The surface covered by this antibody Fv combined an early strand and the helix after it, a neighbouring stretch of strand, and the last helix with its glycine-rich tip. It belonged to a molybdopterin cofactor biosynthesis MoaD-related C-terminal domain-containing protein from unclassified Chloroflexota, of which the sequence may be one domain. All structures and binding effects here were computed from a model's assessment of the interface, and none was measured.

Target: MFQHIYELRSMPLWLLQIYLEEVNGILQENGWYIGPGWRAKIEKMNDFHIGSLSVGQVRLEWWGDEVANKEILPKLEQKMIRAGG

Starting design: VH: QVQLLESGGKLVKPGGSLRLSCAASGFFFDNAKDIWIRQAPGKGLEWISYINSLFGVTIYADSLMGRFTISRDNAKNSLYLQMNSLRTEDTAVYYCARRQLLYSEDSPNPVLDAHWGQGTLVTVSS VL: DIVMTQSPLSLPVTPGEPASISCRSSQSLVRILGLTYLEWYLQKPGQSPQLLIYLASNRYSGVPDRFSGSGSGTDFTLKISRVEAEDAGVYYCMQSYEDPYTFGGGTKVEIK

The predicted pose of the binder on its target:
């Protein structure tokens, strides 16, 4: 199991939830998303401010086996990159 | 307030090498896309490459044929373009840009944060 | 690569009159959330490009409201309701849907 931690400025909690579901994550009662060979937890952080602009900020904690980190995690990362345009 | 300033453009002979720098000042988004775009004299805009260091992604235009390398120094808030095997058709003004869509918890409609430098001229001529 | 086709190539306009510039993409620029990854830029003589419109229809900060973008899928339009002398320059559409980002060939707007 290999850990990846992301602190994502410009990413609100609701959007990251959509992305985790798109890679077939299932939300558990303990707050973790579970998929084949992986688990992830997301946490809302305080919004980040630049002048008058307020942007969402979240922490993503990902744990995946070798297969999930090669096949699933890159798909999730592409969603996060493409959402940023 | 973010400002971008390119430097390093000069006259270089064909086959030579040159490194361009882009210094950013103001706030830094560590997951933004940093981009190089060029414009040959009298021509349109051409995207060259981008880097997103948070996810370890770099992408290049096929037309570069592996001759250019984009890199980034987060500590210096700086973007670089290493150009090798320069050709006369690489003569252009080179722009750096930084851009990212910014979302909030309250809206599905993001705001684009985008900044361009003023450009640096690279002339490749014998 | 996504091909961006602009028309017209040159657009002479009398001050105070409207202007319209078209852009067509070789494939749809719509992704999830319904966002349309199309931008419009103005490059004034001797200057770097300036962002006018992003996500097809949103005006960038500080852009006058005489500029508006519209369109969906593959067909996009930039309109200037009343052209001013300072609007002269070359207008580019650009797709940010996929890498590499690609630009239209440009539309030169000239003020009489």
């Amino acid at each position: 199991m290999f850990q990846h931690i992301y602190e994502l400025r410009s990413m609100p909690l609701w959007l990251l939830q959509i992305y985790l579901e798109e890679v077939n994550g299932i939300l558990q009662e303990n707050g973790w998303y579970i998929g084949p060979g992986w688990r992830a937890k997301i946490e809302k952080m305080n919004d980040f401010h630049i002048g008058s602009l307020s942007v969402g900020q979240v922490r993503l904690e990902w744990w995946g086996d070798e297969v999930a980190n090669k096949e699933i995690l890159p798909k999730l990362e592409q969603k996060m990159i493409r959402a940023g345009g | 307030q973010v400002q971008l300033l390119e430097s390093g453009g000069k006259l270089v002979k064909p086959g030579g090498s040159l490194r361009l720098s882009c210094a950013a000042s103001g706030f830094f988004f560590d997951n933004a896309k940093d981009i190089w775009i060029r414009q040959a004299p009298g021509k349109g805009l051409e995207w060259i490459s981008y880097i997103n260091s948070l996810f370890g992604v770099t992408i290049y235009a096929d037309s570069l044929m592996g001759r250019f390398t984009i890199s980034r120094d987060n500590a210096k808030n700086s973007l670089y373009l290493q150009m090798n095997s320069l050709r006369t058709e690489d003569t252009a003004v080179y722009y750096c840009a930084r851009r990212q869509l910014l979302y909030s918890e309250d809206s599905p409609n993001p705001v684009l944060d985008a900044h361009w430098g003023q450009g640096t001229l690279v002339t490749v001529s014998s | 690569d996504i091909v961006m086709t602009q028309s017209p190539l040159s657009l002479p306009v009398t001050p105070g009159e409207p202007a319209s510039i078209s852009c067509r993409s070789s494939q749809s620029l719509v992704r999830i959330l319904g966002l349309t990854y199309l931008e419009w830029y103005l490059q004034k003589p001797g200057q770097s490009p300036q962002l006018l419109i992003y996500l097809a229809s949103n005006r960038y900060s500080g852009v006058p409201d005489r500029f508006s973008g519209s369109g969906s899928g593959t067909d996009f339009t930039l309109k200037i309701s009343r052209v001013e002398a300072e609007d002269a320059g070359v207008y580019y559409c650009m797709q940010s849907y996929e890498d590499p980002y690609t630009f239209g060939g440009g539309t030169k707007v000239e003020i009489k």

HC and LC mark the binder's heavy and light chains, each numbered sequentially. At the start, CDR-H3 lay in the middle of the site, where HC L101 and HC Y103 formed main-chain hydrogen bonds with target S10, G56 and G84. HC F29 rested against target R9, F48 and I50, and HC F55 against target Y6, E77, M80 and I81. The light chain reached target W14 and R82. The starting design served as the initial running best.

LC Y37M was predicted to be tolerated. This CDR-L1 tyrosine had only grazed target R82, and the methionine grazed target G85 instead, while LC R31 gained a hydrogen bond to the backbone of target R82. One marginal contact had apparently been traded for another, and the running best stayed as it was.

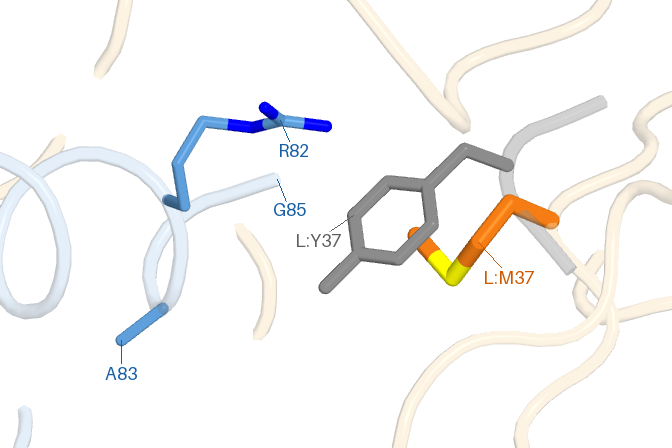
LC Y37M near target R82, A83 and G85, with the old side chain in gray, the new one in orange and target residues in blue. The close-ups each come from a single predicted structure, whose polar contacts are dashed; the text follows the consensus of the predictions, so the two can differ.

HC P108Y left predicted affinity about level. The CDR-H3 proline had brushed target W14, whereas the tyrosine lay properly against it. Aromatic rings often pair well, but this added contact brought no clear benefit, and the substitution was not kept.

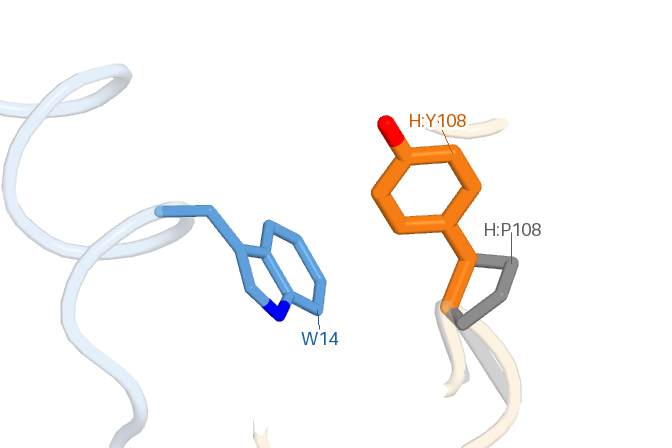
HC P108Y beside target W14.

With HC S107T, predicted binding was essentially unchanged. Serine and threonine both skimmed target W14 from CDR-H3, although the adjacent HC P108 now settled against that tryptophan. An extra methyl group seemed to matter little at this edge, and serine remained.

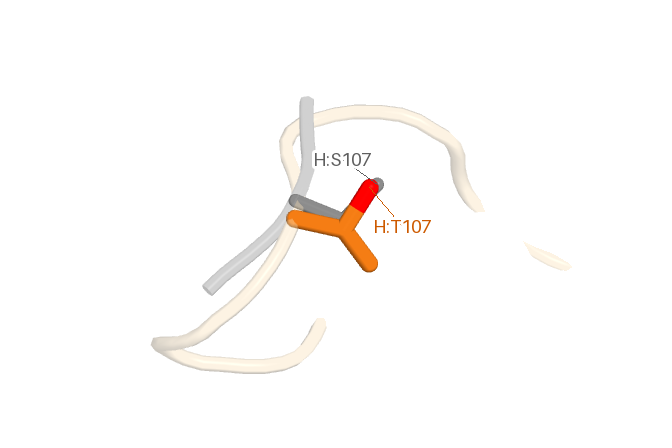
HC S107T, with no target residue near enough to be drawn.

LC R31L was predicted to be neutral. The CDR-L1 arginine had lain against target R82, placing two positive charges together, and leucine kept the contact without the charge. LC Y37 gained contact with target R82 and HC D30 with target R9, but HC Y103 lost target A83 and LC L33 lost target W14. Any relief of repulsion may have been small or offset, and the running best stood.

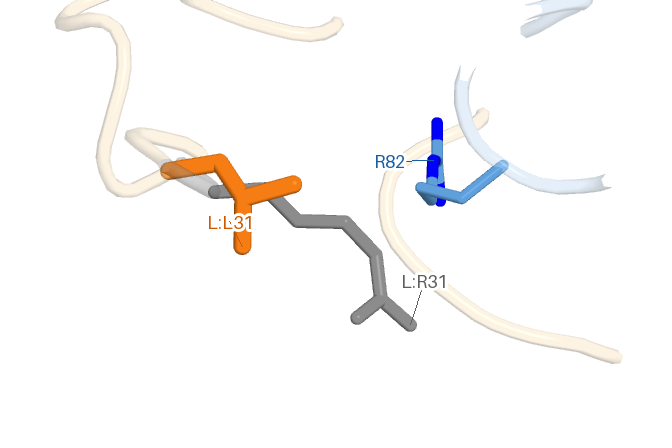
LC R31L next to target R82.

Predicted affinity fell with HC F28I + HC F55L + HC Y103M. In CDR-H1, isoleucine gave up the phenylalanine's faint touch on target R9. In CDR-H2, leucine held target E77 and I81 but no longer reached Y6 or M80. In CDR-H3, methionine preserved the main-chain bonds and the contacts with target P12 and L15, but lost W14 and A83. The loss of broad aromatic surfaces was a plausible cause, though no single substitution could be blamed. All three were dropped.

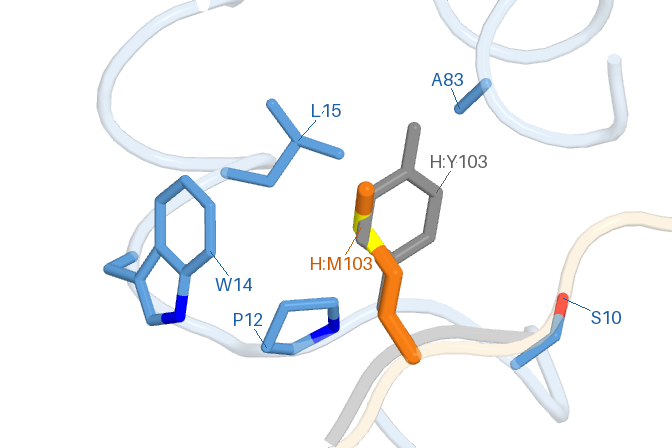
HC Y103M among target S10, P12, W14, L15 and A83.

HC S104A made no appreciable difference to predicted binding. The serine had used its backbone to hydrogen-bond to target W14, while alanine made only glancing contacts with target P12, W14 and S54 to G56. The backbone of HC E105 picked up a bond to target W14, perhaps compensating. The starting design remained the running best.

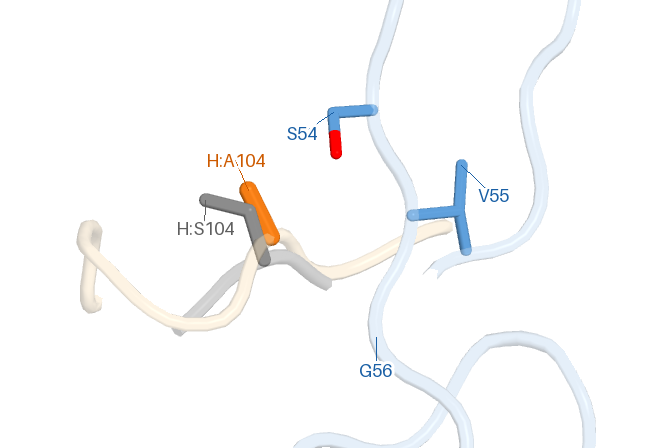
HC S104A near target S54, V55 and G56.

HC F55S + LC R31F + LC L33V was predicted to be severely damaging. The original residues had covered the target patch of Y6, E77, M80 and I81, target R82, and target W14, respectively. The variant could not be placed reliably on the target, so its contacts could not be read. A small polar serine would poorly cover the largely nonpolar patch under HC F55, but the light-chain changes may also have contributed. The set was discarded.

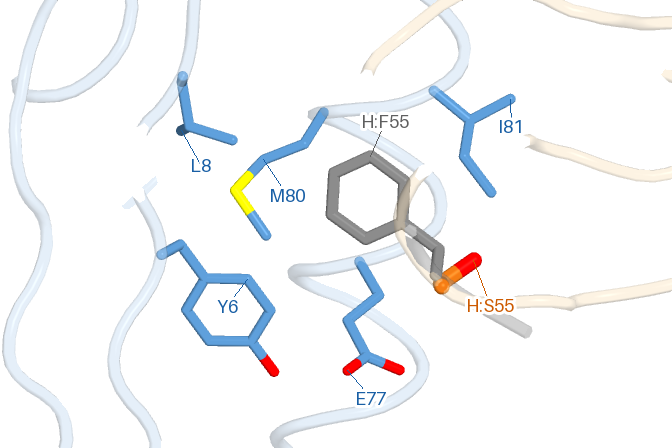
HC F55S with target Y6, L8, E77, M80 and I81.

HC L101F was predicted to be advantageous. Like the leucine, this CDR-H3 phenylalanine lay against target G84 and G85 and made a main-chain hydrogen bond with G84, so the partners alone did not explain the gain. Glycines leave their backbone exposed, and a flat ring may have covered it better than a branched side chain. This variant became the running best.

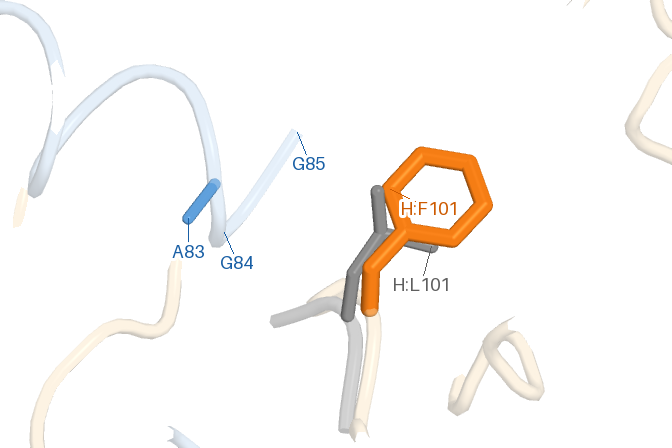
HC L101F beside target A83, G84 and G85.

HC K33V + HC E105I + LC Y97N was predicted to bind worse. Valine at HC 33 removed a positive charge near target R82 and still touched target G85, but lost the lysine's hydrogen bond to that backbone. Isoleucine at HC 105 left target P12, L13 and K44 for D47, S54 and V55, bonding to the main chain of S54. Asparagine at LC 97, in CDR-L3, replaced a faint contact with a backbone hydrogen bond to target R82. HC Q100 and HC S104 also lost their bonds to target S10 and W14. CDR-H3 seemed to have shifted unfavourably, but the causes were not separated, and nothing was kept.

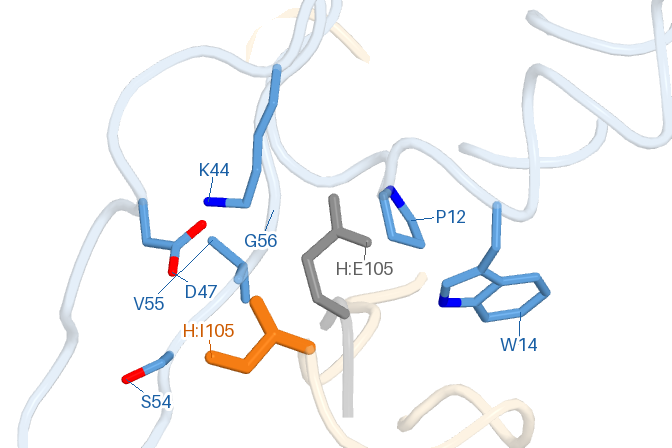
HC E105I with target P12, W14, K44, D47, S54, V55 and G56.

Predicted affinity held roughly steady with HC V111N. The CDR-H3 valine had touched target L53, and the polar asparagine found no lasting partner. That hydrophobic contact appeared dispensable, and the running best did not change.

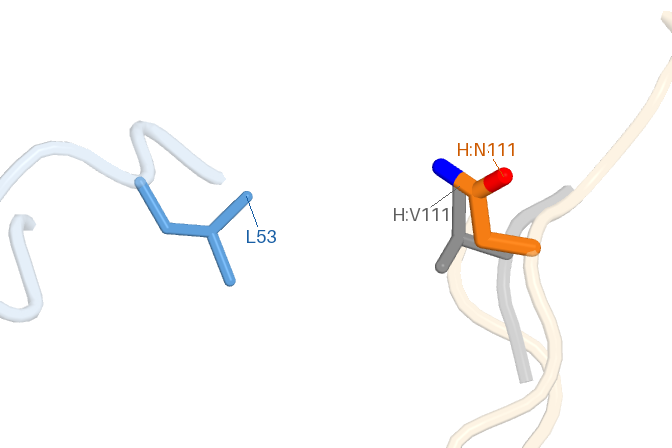
HC V111N near target L53.

HC S104Q raised predicted affinity. Glutamine lost the serine's backbone bond to target W14, but lay along target L53 and S54 and hydrogen-bonded to the backbone of S54. HC E105 took over the bond to target W14, as it had in the alanine variant. Since alanine had been neutral, the longer reach and polar amide were the likelier source of the gain. The running best now carried HC L101F + HC S104Q.

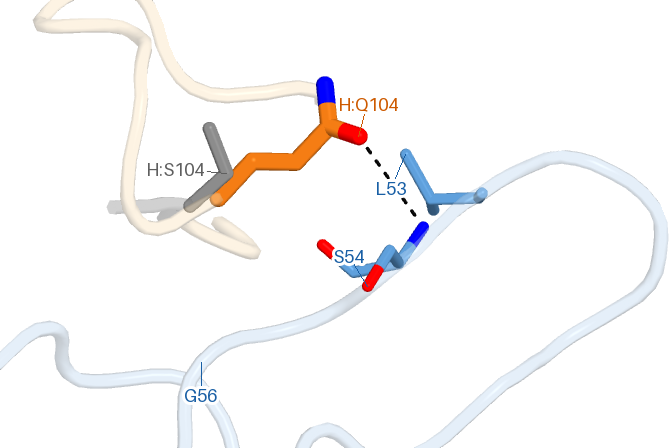
HC S104Q beside target L53, S54 and G56.

HC Q104S + LC V30P + LC L35K was predicted to bind far better. The restored serine gave up target L53 and S54 and regained its backbone bond to target W14. Neither CDR-L1 position had a persistent target contact before or after. HC F29 gained target R9 and S10 and HC N31 gained target G84, while HC D30, HC N52 and HC L54 lost target R9, I81 and M80, respectively.

The contacts did not readily explain so large a gain. However, this variant differed from the earlier HC L101F design only by the two light-chain substitutions, which pointed to one or both of them. Proline restricts the backbone and lysine suits solvent better than leucine, so an indirect effect on loop shape was possible. The variant became the running best.

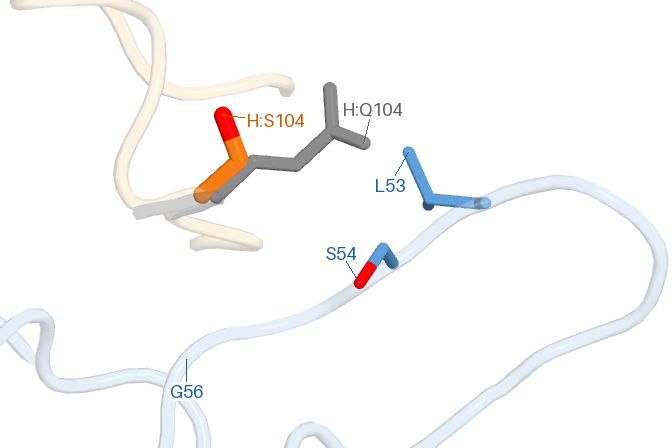
HC Q104S with target L53, S54 and G56.

HC N31L was predicted to be tolerated. The CDR-H1 asparagine had hydrogen-bonded to the backbone of target M80 and touched G84. Leucine instead made nonpolar contact with target M80, and HC N52 regained target I81. The exchange of polar for hydrophobic contact looked about even, and asparagine was retained.

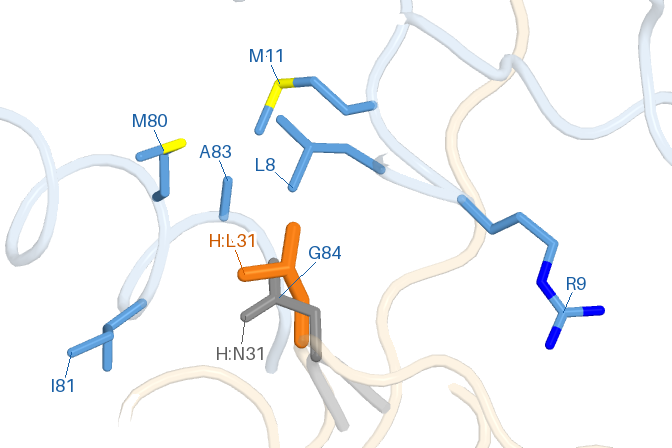
HC N31L among target L8, R9, M11, M80, I81, A83 and G84.

For HC F29S, predicted affinity fell. The CDR-H1 ring had spanned target R9, S10, F48, I50 and V55, whereas serine only skimmed R9 and S10. CDR-H3 also lost contacts with target W14, and new hydrogen bonds to the backbones of target R9 and A83 did not make up the difference. This single substitution suggested that the hydrophobic patch needed a large nonpolar partner, and phenylalanine stayed.

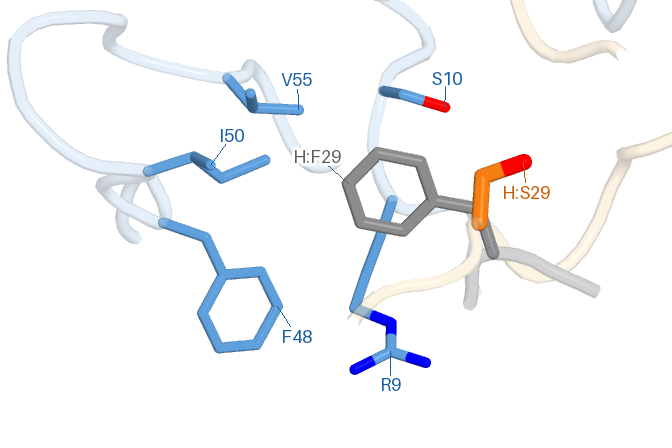
HC F29S with target R9, S10, F48, I50 and V55.

HC S107F was predicted to be damaging. Phenylalanine, like serine, made only fleeting contact with target W14, so nothing local explained the result. Further away, HC D30 gained target L8 and R9, while HC F29 lost target R9 and F48 and HC F101 lost target A83. Because the small threonine had been tolerated earlier, the bulky ring may have disturbed the seating of the loops. It was not adopted.

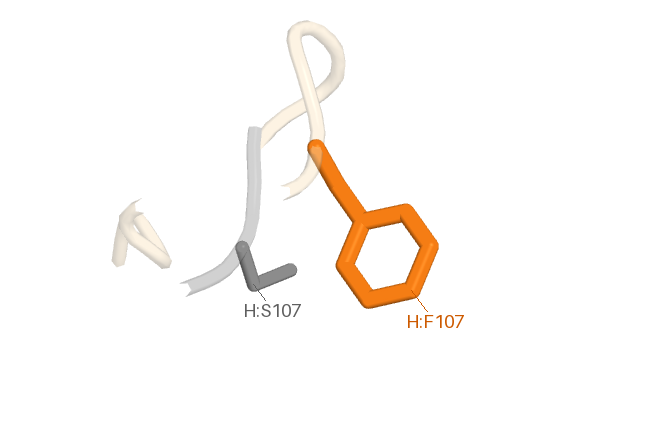
HC S107F, with no target residue within drawing range.

Predicted affinity dropped sharply with HC F101G. Glycine kept the backbone hydrogen bonds to target S10 and G84 but lost the ring's contact with target A83, G84 and G85. Those bonds alone were apparently insufficient, and glycine may also have loosened the loop. Together with the earlier gain over leucine, this argued for broad side-chain coverage here. The running best was unchanged.

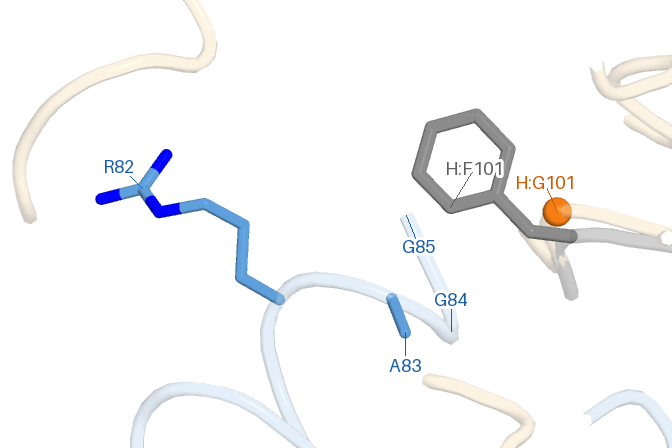
HC F101G near target R82, A83, G84 and G85.

The best design overall was the twelfth variant, which differed from the start by HC L101F + LC V30P + LC L35K. It was predicted to bind far better than the starting design, and its interface was modelled with confidence.

Final design: VH: QVQLLESGGKLVKPGGSLRLSCAASGFFFDNAKDIWIRQAPGKGLEWISYINSLFGVTIYADSLMGRFTISRDNAKNSLYLQMNSLRTEDTAVYYCARRQFLYSEDSPNPVLDAHWGQGTLVTVSS VL: DIVMTQSPLSLPVTPGEPASISCRSSQSLPRILGKTYLEWYLQKPGQSPQLLIYLASNRYSGVPDRFSGSGSGTDFTLKISRVEAEDAGVYYCMQSYEDPYTFGGGTKVEIK

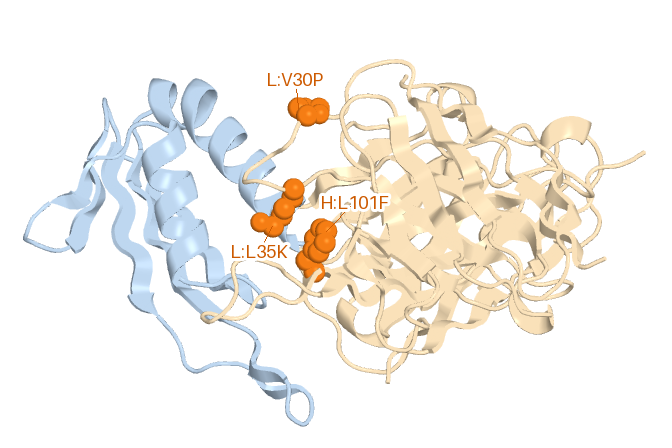
The whole final complex, with the target in pale blue, the binder in pale orange and the side chains that differ from the start as orange spheres.

For this target, the predictions favoured large nonpolar side chains arranged around a CDR-H3 held by backbone hydrogen bonds. The clearest evidence was for phenylalanine at HC 101, over target A83 to G85, and at HC 29, over target F48, I50 and V55. HC F55 on target Y6, M80 and I81, and HC Y103 on target P12, W14 and L15, also looked worth preserving, though they were changed only in combinations. The same caution applied to the polar anchors: HC K33, bonded to the backbone of target G85, and HC E105, which formed a salt bridge with target K44 in the final model.

The predictions also favoured LC P30 and LC K35 as a pair, despite their lack of direct contact. Glutamine at HC 104 helped before that pair was introduced but was never tested with it. Extra contact with target W14 from HC 108 and removal of the charge at LC 31 offered little. The changes to avoid were shrinking the central aromatic residues and placing a bulky ring at HC 107.